Biochemist: A tyrosine sits on one of the target's loops, with several binder side chains gathered around it. The target is NrdI, the class Ib ribonucleoside-diphosphate reductase assembly flavoprotein from Erysipelotrichales, and the binder is a 64-residue minibinder.

The target sequence is MKVVYASRTGNVQLMIDQLLISESLQIKTGKEIVSEPYLLFTYTDGYGEVPIEVSDFLTNNSNFIQGVIVSGDKGYGEAFCKAGDIISQEFDVPCLYRFENNGTDADVSAIQDIIDNV

The starting binder is MSEYERLKLSAIENIIEKIRNMSLEEVEKFLEELFSKSRHPSPPEQRKEIVEAVAEYLKERKLQ

Folding the sequences together gives this model.
């Protein structure tokens, strides 16, 4: 399964680095093109917003998204991981996992199981 | 009320609940950690909104 991810402050990148992933693509500009099934890893921006580069990417890449895994910060209350909920609702895909910041060892194990069984 | 304003108020309410019993020094450290580069990214305007709401809360708490 291909992994597509965004990481501005390094939280998602640190999670990606701990996973056994055969192929990954980092969203830099949102102009990247993916023509095969993928899982999206994203962070949450501000008060629960989808990052602009992720929103731009999804404008042209929504046909192959299979699910979203999302990072957030519980200090933001209801906005925690809201980017994943927005994407899940808009593109009719599951929000497969929510983790805080760069995650825990338990989060790594759970996410690896998700990647292996999609 | 817009979804943005609702989520902003929810975040501010959560922060105020966490700092309710903190000293001023503890609140300053909490906000510094919340806004650190290694945490959740936030635009400067949203950080300003949070700081202003916390400052208003602390003024009201002092007057009680």
């Amino acid at each position: 399964m291909k992994v597509v991810y965004a990481s501005r402050t390094g939280n998602v990148q640190l999670m990606i680095d701990q996973l056994l992933i055969s192929e990954s693509l980092q969203i830099k500009t949102g102009k990247e093109i993916v023509s095969e099934p993928y899982l999206l890893f994203t962070y949450t921006d501000g008060y629960g917003e989808v990052p602009i580069e992720v929103s731009d990417f999804l404008t042209n890449n929504s046909n192959f998204i299979q699910g979203v895994i999302v990072s957030g910060d519980k200090g933001y209350g209801e906005a925690f991981c809201k980017a994943g909920d927005i994407i899940s609702q808009e593109f009719d895909v599951p929000c497969l996992y929510r983790f805080e910041n760069n995650g825990t060892d338990a989060d790594v194990s759970a996410i690896q199981d998700i990647i292996d069984n999609v | 009320m817009s979804e943005y304003e609702r989520l902003k108020l929810s975040a501010i309410e959560n922060i105020i609940e966490k700092i309710r019993n903190m000293s001023l020094e503890e609140v300053e450290k909490f906000l510094e950690e919340l806004f650190s580069k290694s945490r959740h990214p936030s635009p400067p305007e949203q950080r300003k909104e949070i700081v202003e709401a916390v400052a208003e809360y602390l003024k009201e708490r002092k007057l009680q």

Structural biologist: That is target Tyr47, which meets the binder's first and third helices. The site is mostly loops, including target Thr9, Tyr43's neighbors Thr44 to Gly46, and Asp73 to Ala79. All the structures and binding effects here are computed, not measured in a laboratory.

Biochemist: Binder Ser10, in the first helix, just grazes target Glu78. What happens to binding with S10F?

Structural biologist: Predicted binding gets much weaker. No reliable bound arrangement emerges, so I can only infer that a bulky aromatic ring fits poorly beside this acidic loop residue.

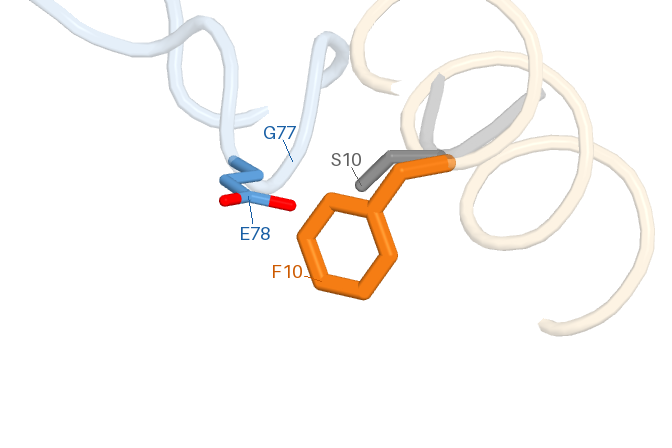
S10F laid onto the earlier pose near target Gly77 and Glu78, with the old side chain gray, the new one orange and target residues blue. Only one of the repeated predictions is pictured each time, with dashes for its possible hydrogen bonds; the text follows the consensus of the predictions, so the two can differ.

Biochemist: Binder Ser42, in the loop, has only marginal contact with target Tyr76. Is S42V an improvement?

Structural biologist: Yes, a predicted improvement, and it becomes the best design so far. Valine packs against Tyr76, probably because its methyl groups suit an aromatic ring better than a small hydroxyl does.

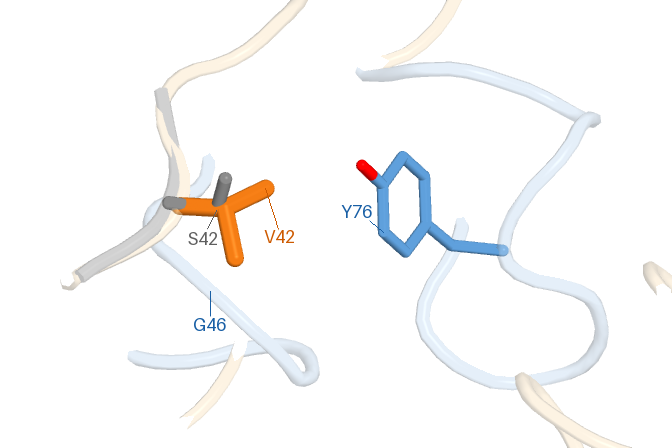
S42V with target Gly46 and Tyr76.

Biochemist: Binder Lys8 lies against target Tyr47. Briefly, what is the expected effect of K8M?

Structural biologist: It is expected to diminish binding sharply. The mutant has no convincing pose. Methionine keeps a long chain but drops the positive charge, which might matter near an aromatic ring.

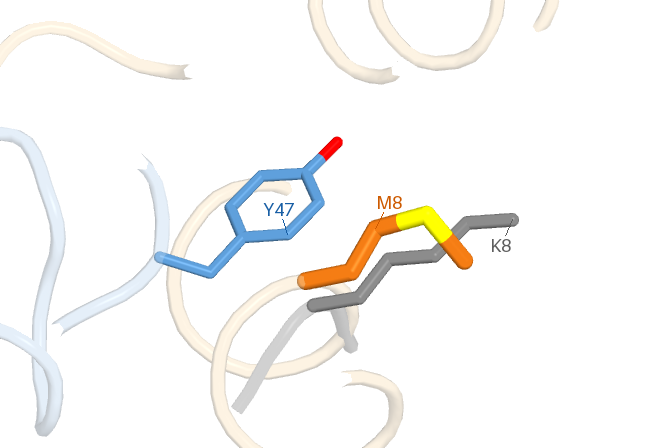
K8M laid onto the earlier pose beside target Tyr47.

Biochemist: The backbone of binder Ser38 hydrogen-bonds to target Asn11. Is S38G expected to increase affinity?

Structural biologist: No, a decrease is expected. Gly38 only brushes target Thr9, Asn11 and Asn101, although binder Arg39 gains a backbone bond to Thr9. Glycine may leave the loop too flexible to hold the original bond.

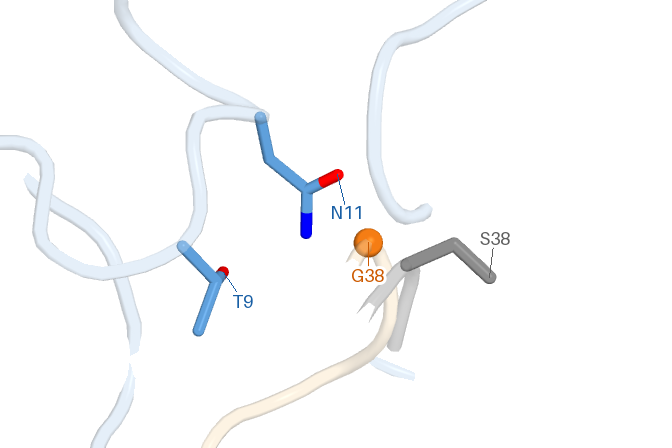
S38G with target Thr9 and Asn11.

Biochemist: Binder Asn14 hydrogen-bonds to the backbone of target Lys74 and Gly75 and rests on Gly77. What happens with N14T?

Structural biologist: Modelled binding falls steeply, with no dependable pose. Threonine is shorter and branched, and probably cannot reproduce the amide's bonds to that stretch of backbone.

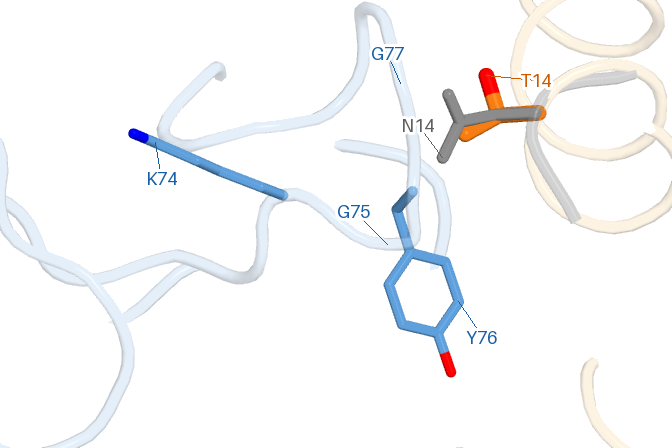
N14T laid onto the earlier pose along target Lys74 to Gly77.

Biochemist: Take S38D, H40G and K48L together. Binder Ser38 bonds to target Asn11, and binder Lys48 has no steady contact. Binder His40 packs against target Thr44, Asp73 and Tyr76 and bonds to Gly46 and Asn101. Does this beat the best design so far?

Structural biologist: No, it is predicted to be a long step backward, without a trustworthy complex. Removing the well-connected histidine side chain is a plausible cause, but the three swaps cannot be separated.

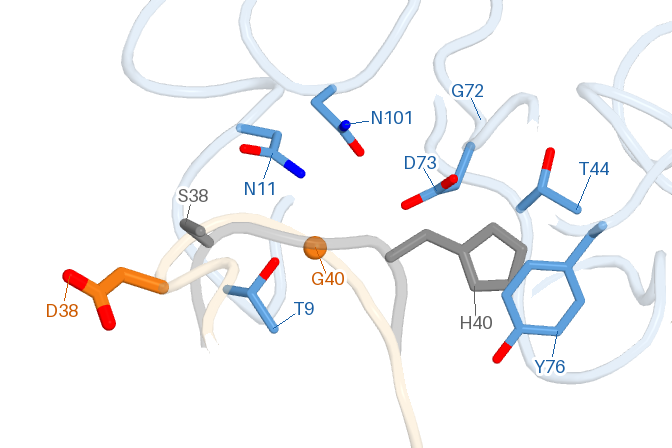
H40G and S38D with target Asn11, Thr44, Asp73, Tyr76 and Asn101.

Biochemist: Binder Lys37, in the loop, hardly reaches target Thr9. What is the expected effect of K37P?

Structural biologist: It is expected to enhance binding greatly, and we carry it forward with Val42. Proline hardly reaches Thr9 either, but binder Arg39 gains backbone bonds to target Thr9 and Asn11, while binder His40 lets go of target Gly46 and Tyr76. Proline restricts the backbone, so it may set the loop in a favorable shape.

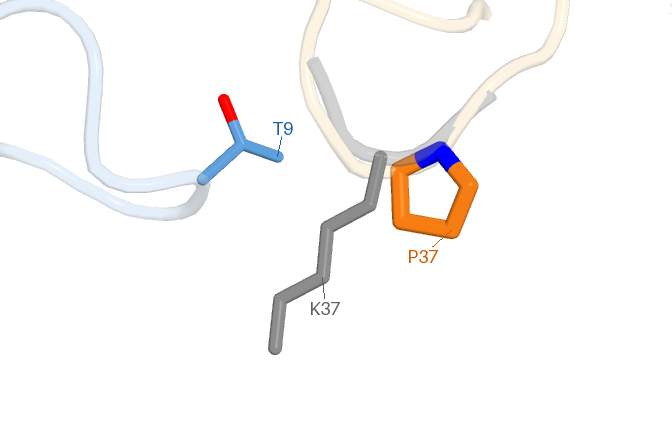
K37P beside target Thr9.

Biochemist: With Pro37 in place, binder Lys8 still leans on target Tyr47. Is K8M expected to increase affinity now?

Structural biologist: No, a large decrease is expected. This time there is a pose, and methionine does pack against Tyr47, while binder Arg39 loses its bond to target Thr9. The local contacts don't explain the loss, but packing alone seems insufficient here.

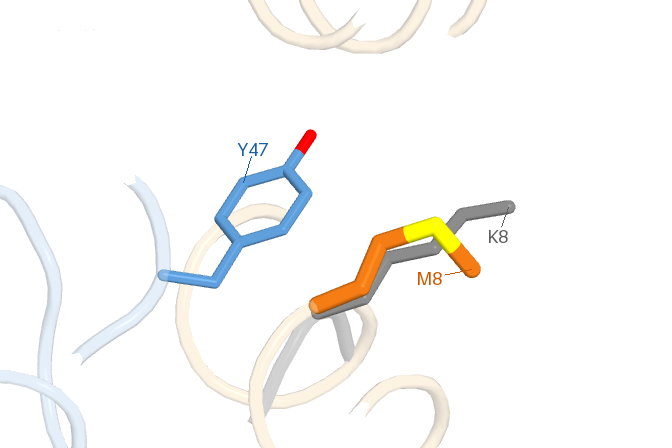
K8M beside target Tyr47.

Biochemist: What happens with K8R, L34M and H40G? Binder Lys8 touches target Tyr47, and binder Leu34, in the second helix, touches target Gly75 and Tyr76. Binder His40 now bonds to target Ser71 and packs among Asn11, Tyr43, Gly72, Asp73 and Asn101.

Structural biologist: Predicted binding gets far weaker. Arg8 keeps Tyr47, Met34 keeps only Gly75, and Gly40 merely skims target Thr9 and Asn11. Emptying the histidine's niche probably hurts, though the other swaps may contribute.

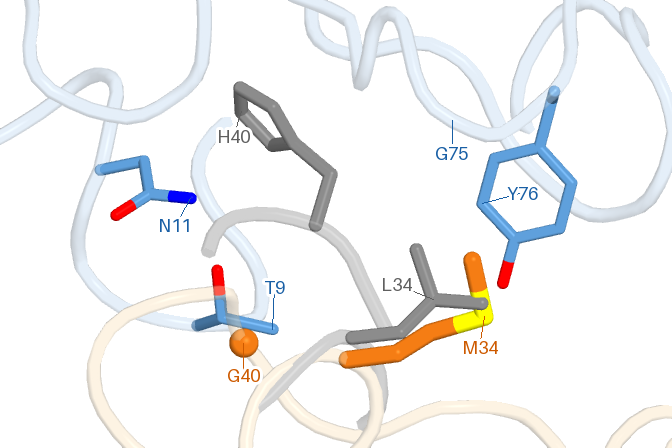
H40G and L34M near target Thr9, Asn11, Gly75 and Tyr76, with the old binder laid onto the new pose.

Biochemist: Binder Ser38 retains its backbone bond to target Asn11. Is S38G an improvement next to Pro37?

Structural biologist: No, the prediction is a major step backward. That bond goes, as do binder Arg39's backbone bonds to target Thr9 and Asn11. Both results with glycine fit the idea that this stretch needs restraint.

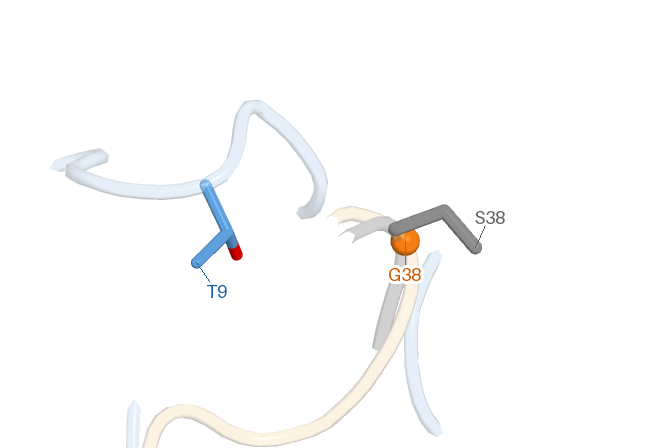
S38G near target Thr9.

Biochemist: Binder Ser10 now packs against target Glu78 and bonds to its backbone. What should we expect from S10N?

Structural biologist: Essentially no effect on predicted binding, so it isn't kept. Asparagine preserves those contacts and adds a bond to the Glu78 side chain, but binder Leu7 loses target Tyr47 and binder Arg39 loses target Thr9. Gains and losses may cancel.

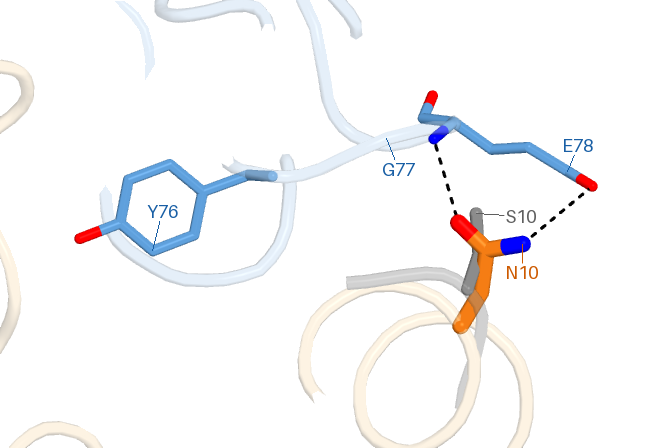
S10N with target Tyr76, Gly77 and Glu78.

Biochemist: Binder Tyr4 and Leu7 both contact target Tyr47, and Leu7 also meets Glu78. Binder Pro43 sits at the fringe of target Asp45 and Gly46. Are Y4V, L7Y and P43H together expected to increase affinity?

Structural biologist: No, a large decrease is expected. Tyr7 adds a bond to target Lys82 and His43 one to Asp45, but Val4 has no steady contact. New hydrogen bonds may not repay the loss of an aromatic partner for Tyr47, although no swap is isolated.

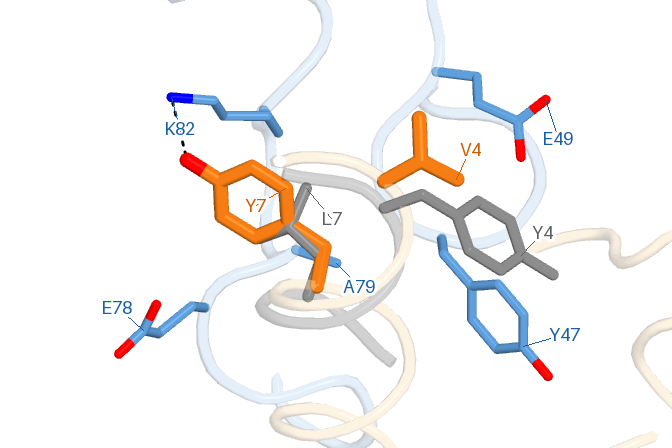
L7Y and Y4V with target Tyr47, Glu49, Glu78, Ala79 and Lys82.

Biochemist: What happens with K8R, V42S and P43D? Binder Lys8 rests on target Tyr47, binder Val42 on target Gly46, Tyr47 and Tyr76, and binder Pro43 only grazes target Asp45 and Gly46.

Structural biologist: Computed binding gets weaker. Binder Arg8 stays on Tyr47, Ser42 turns to target Arg8 and Asp45, and Asp43 has no stable contact. Undoing the helpful valine probably costs something, and an acid near Asp45 might too.

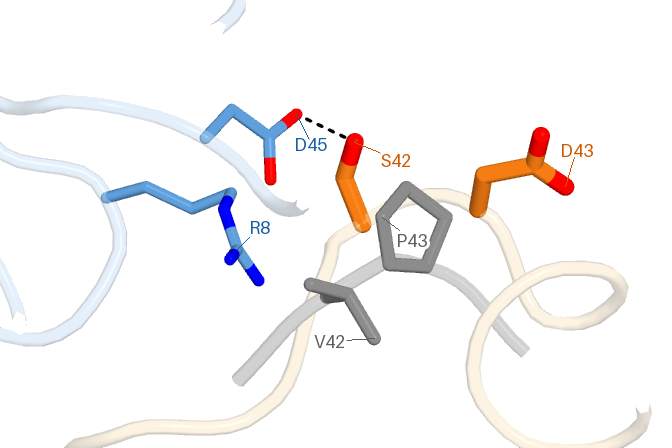
V42S and P43D near target Arg8 and Asp45, with the old binder laid onto the new pose.

Biochemist: Consider S10N, I16L and H40Q. Binder Ser10 engages target Glu78, binder Ile16 has no steady contact, and binder His40 occupies its niche, bonded to target Ser71. Is this mutant an improvement?

Structural biologist: Yes, a predicted improvement, and all three swaps join the best design so far. Gln40 bonds to target Ser71 and Asn101 and to the backbone of Thr44 and Gly72, while binder Pro41 gains a backbone bond with target Gly46. Asn10 adds its Glu78 bond, and Leu16 makes no steady contact. Since S10N alone is neutral, I suspect glutamine's flexible amide, which both donates and accepts hydrogen bonds, but it is never tested alone.

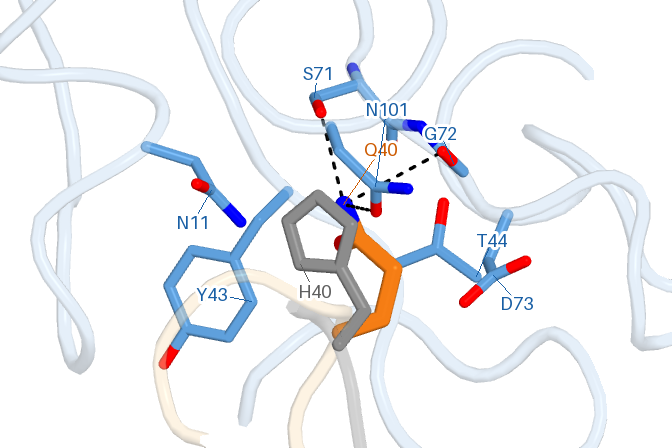
H40Q with target Thr44, Ser71, Gly72, Asp73 and Asn101.

Biochemist: Binder Asn10 bonds to target Glu78, and binder Glu49 to target Tyr47. Binder Arg39 has a salt bridge to target Asp73 and a backbone bond to Asn11. What is the expected effect of N10T, R39F and E49L?

Structural biologist: They are expected to diminish binding severely, and no credible pose remains. Three polar interactions are put at risk together, with phenylalanine unable to form the salt bridge, so I cannot apportion the loss.

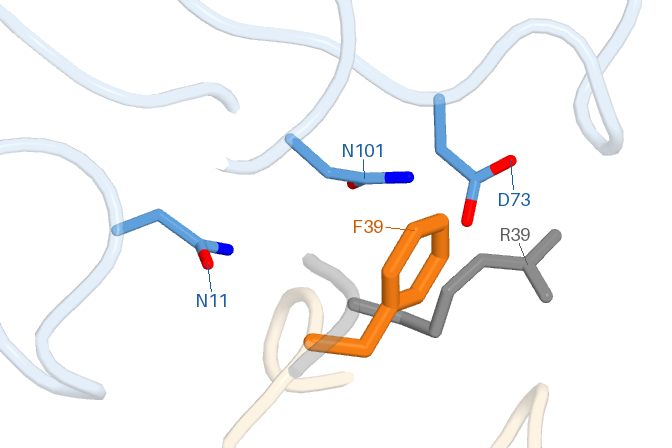
R39F laid onto the earlier pose near target Asn11, Asp73 and Asn101.

Biochemist: Binder Leu7 now packs only against target Glu78. Is L7I expected to increase affinity?

Structural biologist: No change is expected, and leucine stays. Isoleucine contacts target Tyr47, Ala79 and Lys82 instead. This spot appears to accept either medium-sized hydrophobic side chain.

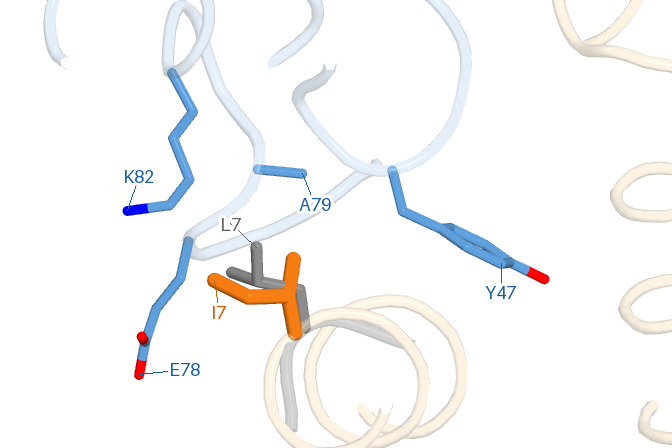
L7I with target Tyr47, Glu78, Ala79 and Lys82.

Biochemist: Binder Glu49, in the third helix, hydrogen-bonds to target Tyr47. What happens with E49N?

Structural biologist: Nothing really; predicted binding is roughly unchanged, and glutamate stays. The shorter asparagine scarcely reaches Tyr47, suggesting that this bond contributes little, perhaps because water can substitute.

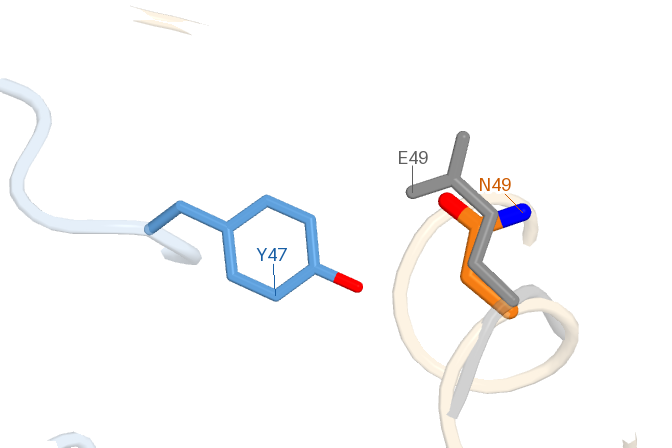
E49N beside target Tyr47.

Biochemist: Is the mutant with I15Q, P37S and R39T an improvement? Binder Ile15 grazes target Gly75, binder Pro37 now has a backbone bond to target Thr9, and binder Arg39 holds target Asn11 and Asp73.

Structural biologist: No, it is modelled as a big step backward, with no well-defined complex. Losing both the proline's restraint and the arginine's charge could explain that, though Gln15 may also play a part.

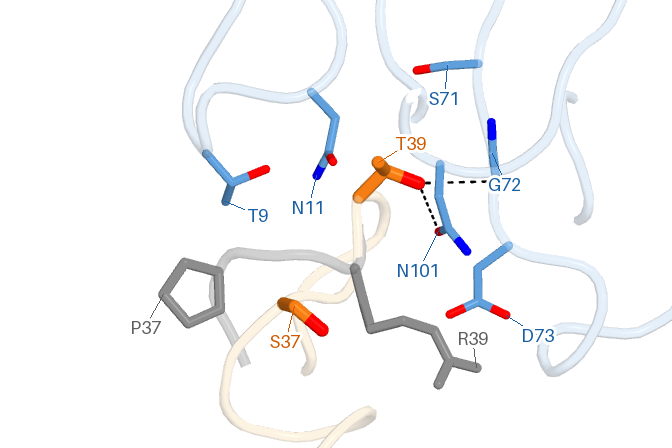
R39T and P37S with target Thr9, Asn11, Asp73 and Asn101.

Biochemist: Binder Ala11 nestles against target Tyr47 and Tyr76. What is the expected effect of A11D?

Structural biologist: It is expected to diminish binding greatly, and no believable pose appears. Aspartate would probably crowd the two rings and bury a charge where a methyl group fits.

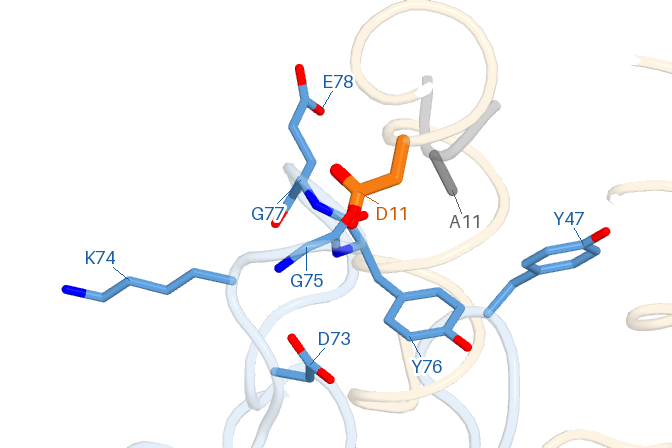
A11D laid onto the earlier pose near target Tyr47 and Asp73 to Glu78.

Biochemist: Which design comes out best overall?

Structural biologist: The one carrying S10N, I16L, K37P, H40Q and S42V. It is predicted to bind far better than the start, with a confidently modelled interface.

Its sequence is MSEYERLKLNAIENILEKIRNMSLEEVEKFLEELFSPSRQPVPPEQRKEIVEAVAEYLKERKLQ

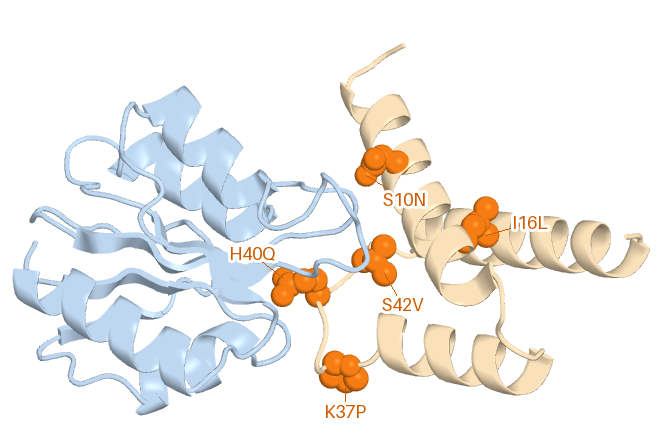
The whole final complex, with the target pale blue, the binder pale orange and side chains that differ from the start as orange spheres.

Biochemist: So what does this target want from a binder?

Structural biologist: The predictions favor close packing around target Tyr47, supplied by binder Tyr4, Lys8, Ala11, Gln46 and Ile50. They favor a small, uncharged residue at binder position 11, lysine over methionine at 8, and asparagine at 14 to bond with the target backbone. Serine or asparagine suits position 10, leucine or isoleucine suits 7, and 49 tolerates asparagine.

In the binder's loop, they favor proline at 37, serine at 38 and a small hydrophobic valine at 42. Arginine at 39, facing target Asp73, and glutamine at 40, in the polar niche by target Ser71 and Asn101, also look suitable, although that evidence comes from combined swaps. The things to avoid are glycine at 38 and probably 40, a bulky ring at 10, threonine at 14 and an acid between the target's two tyrosines.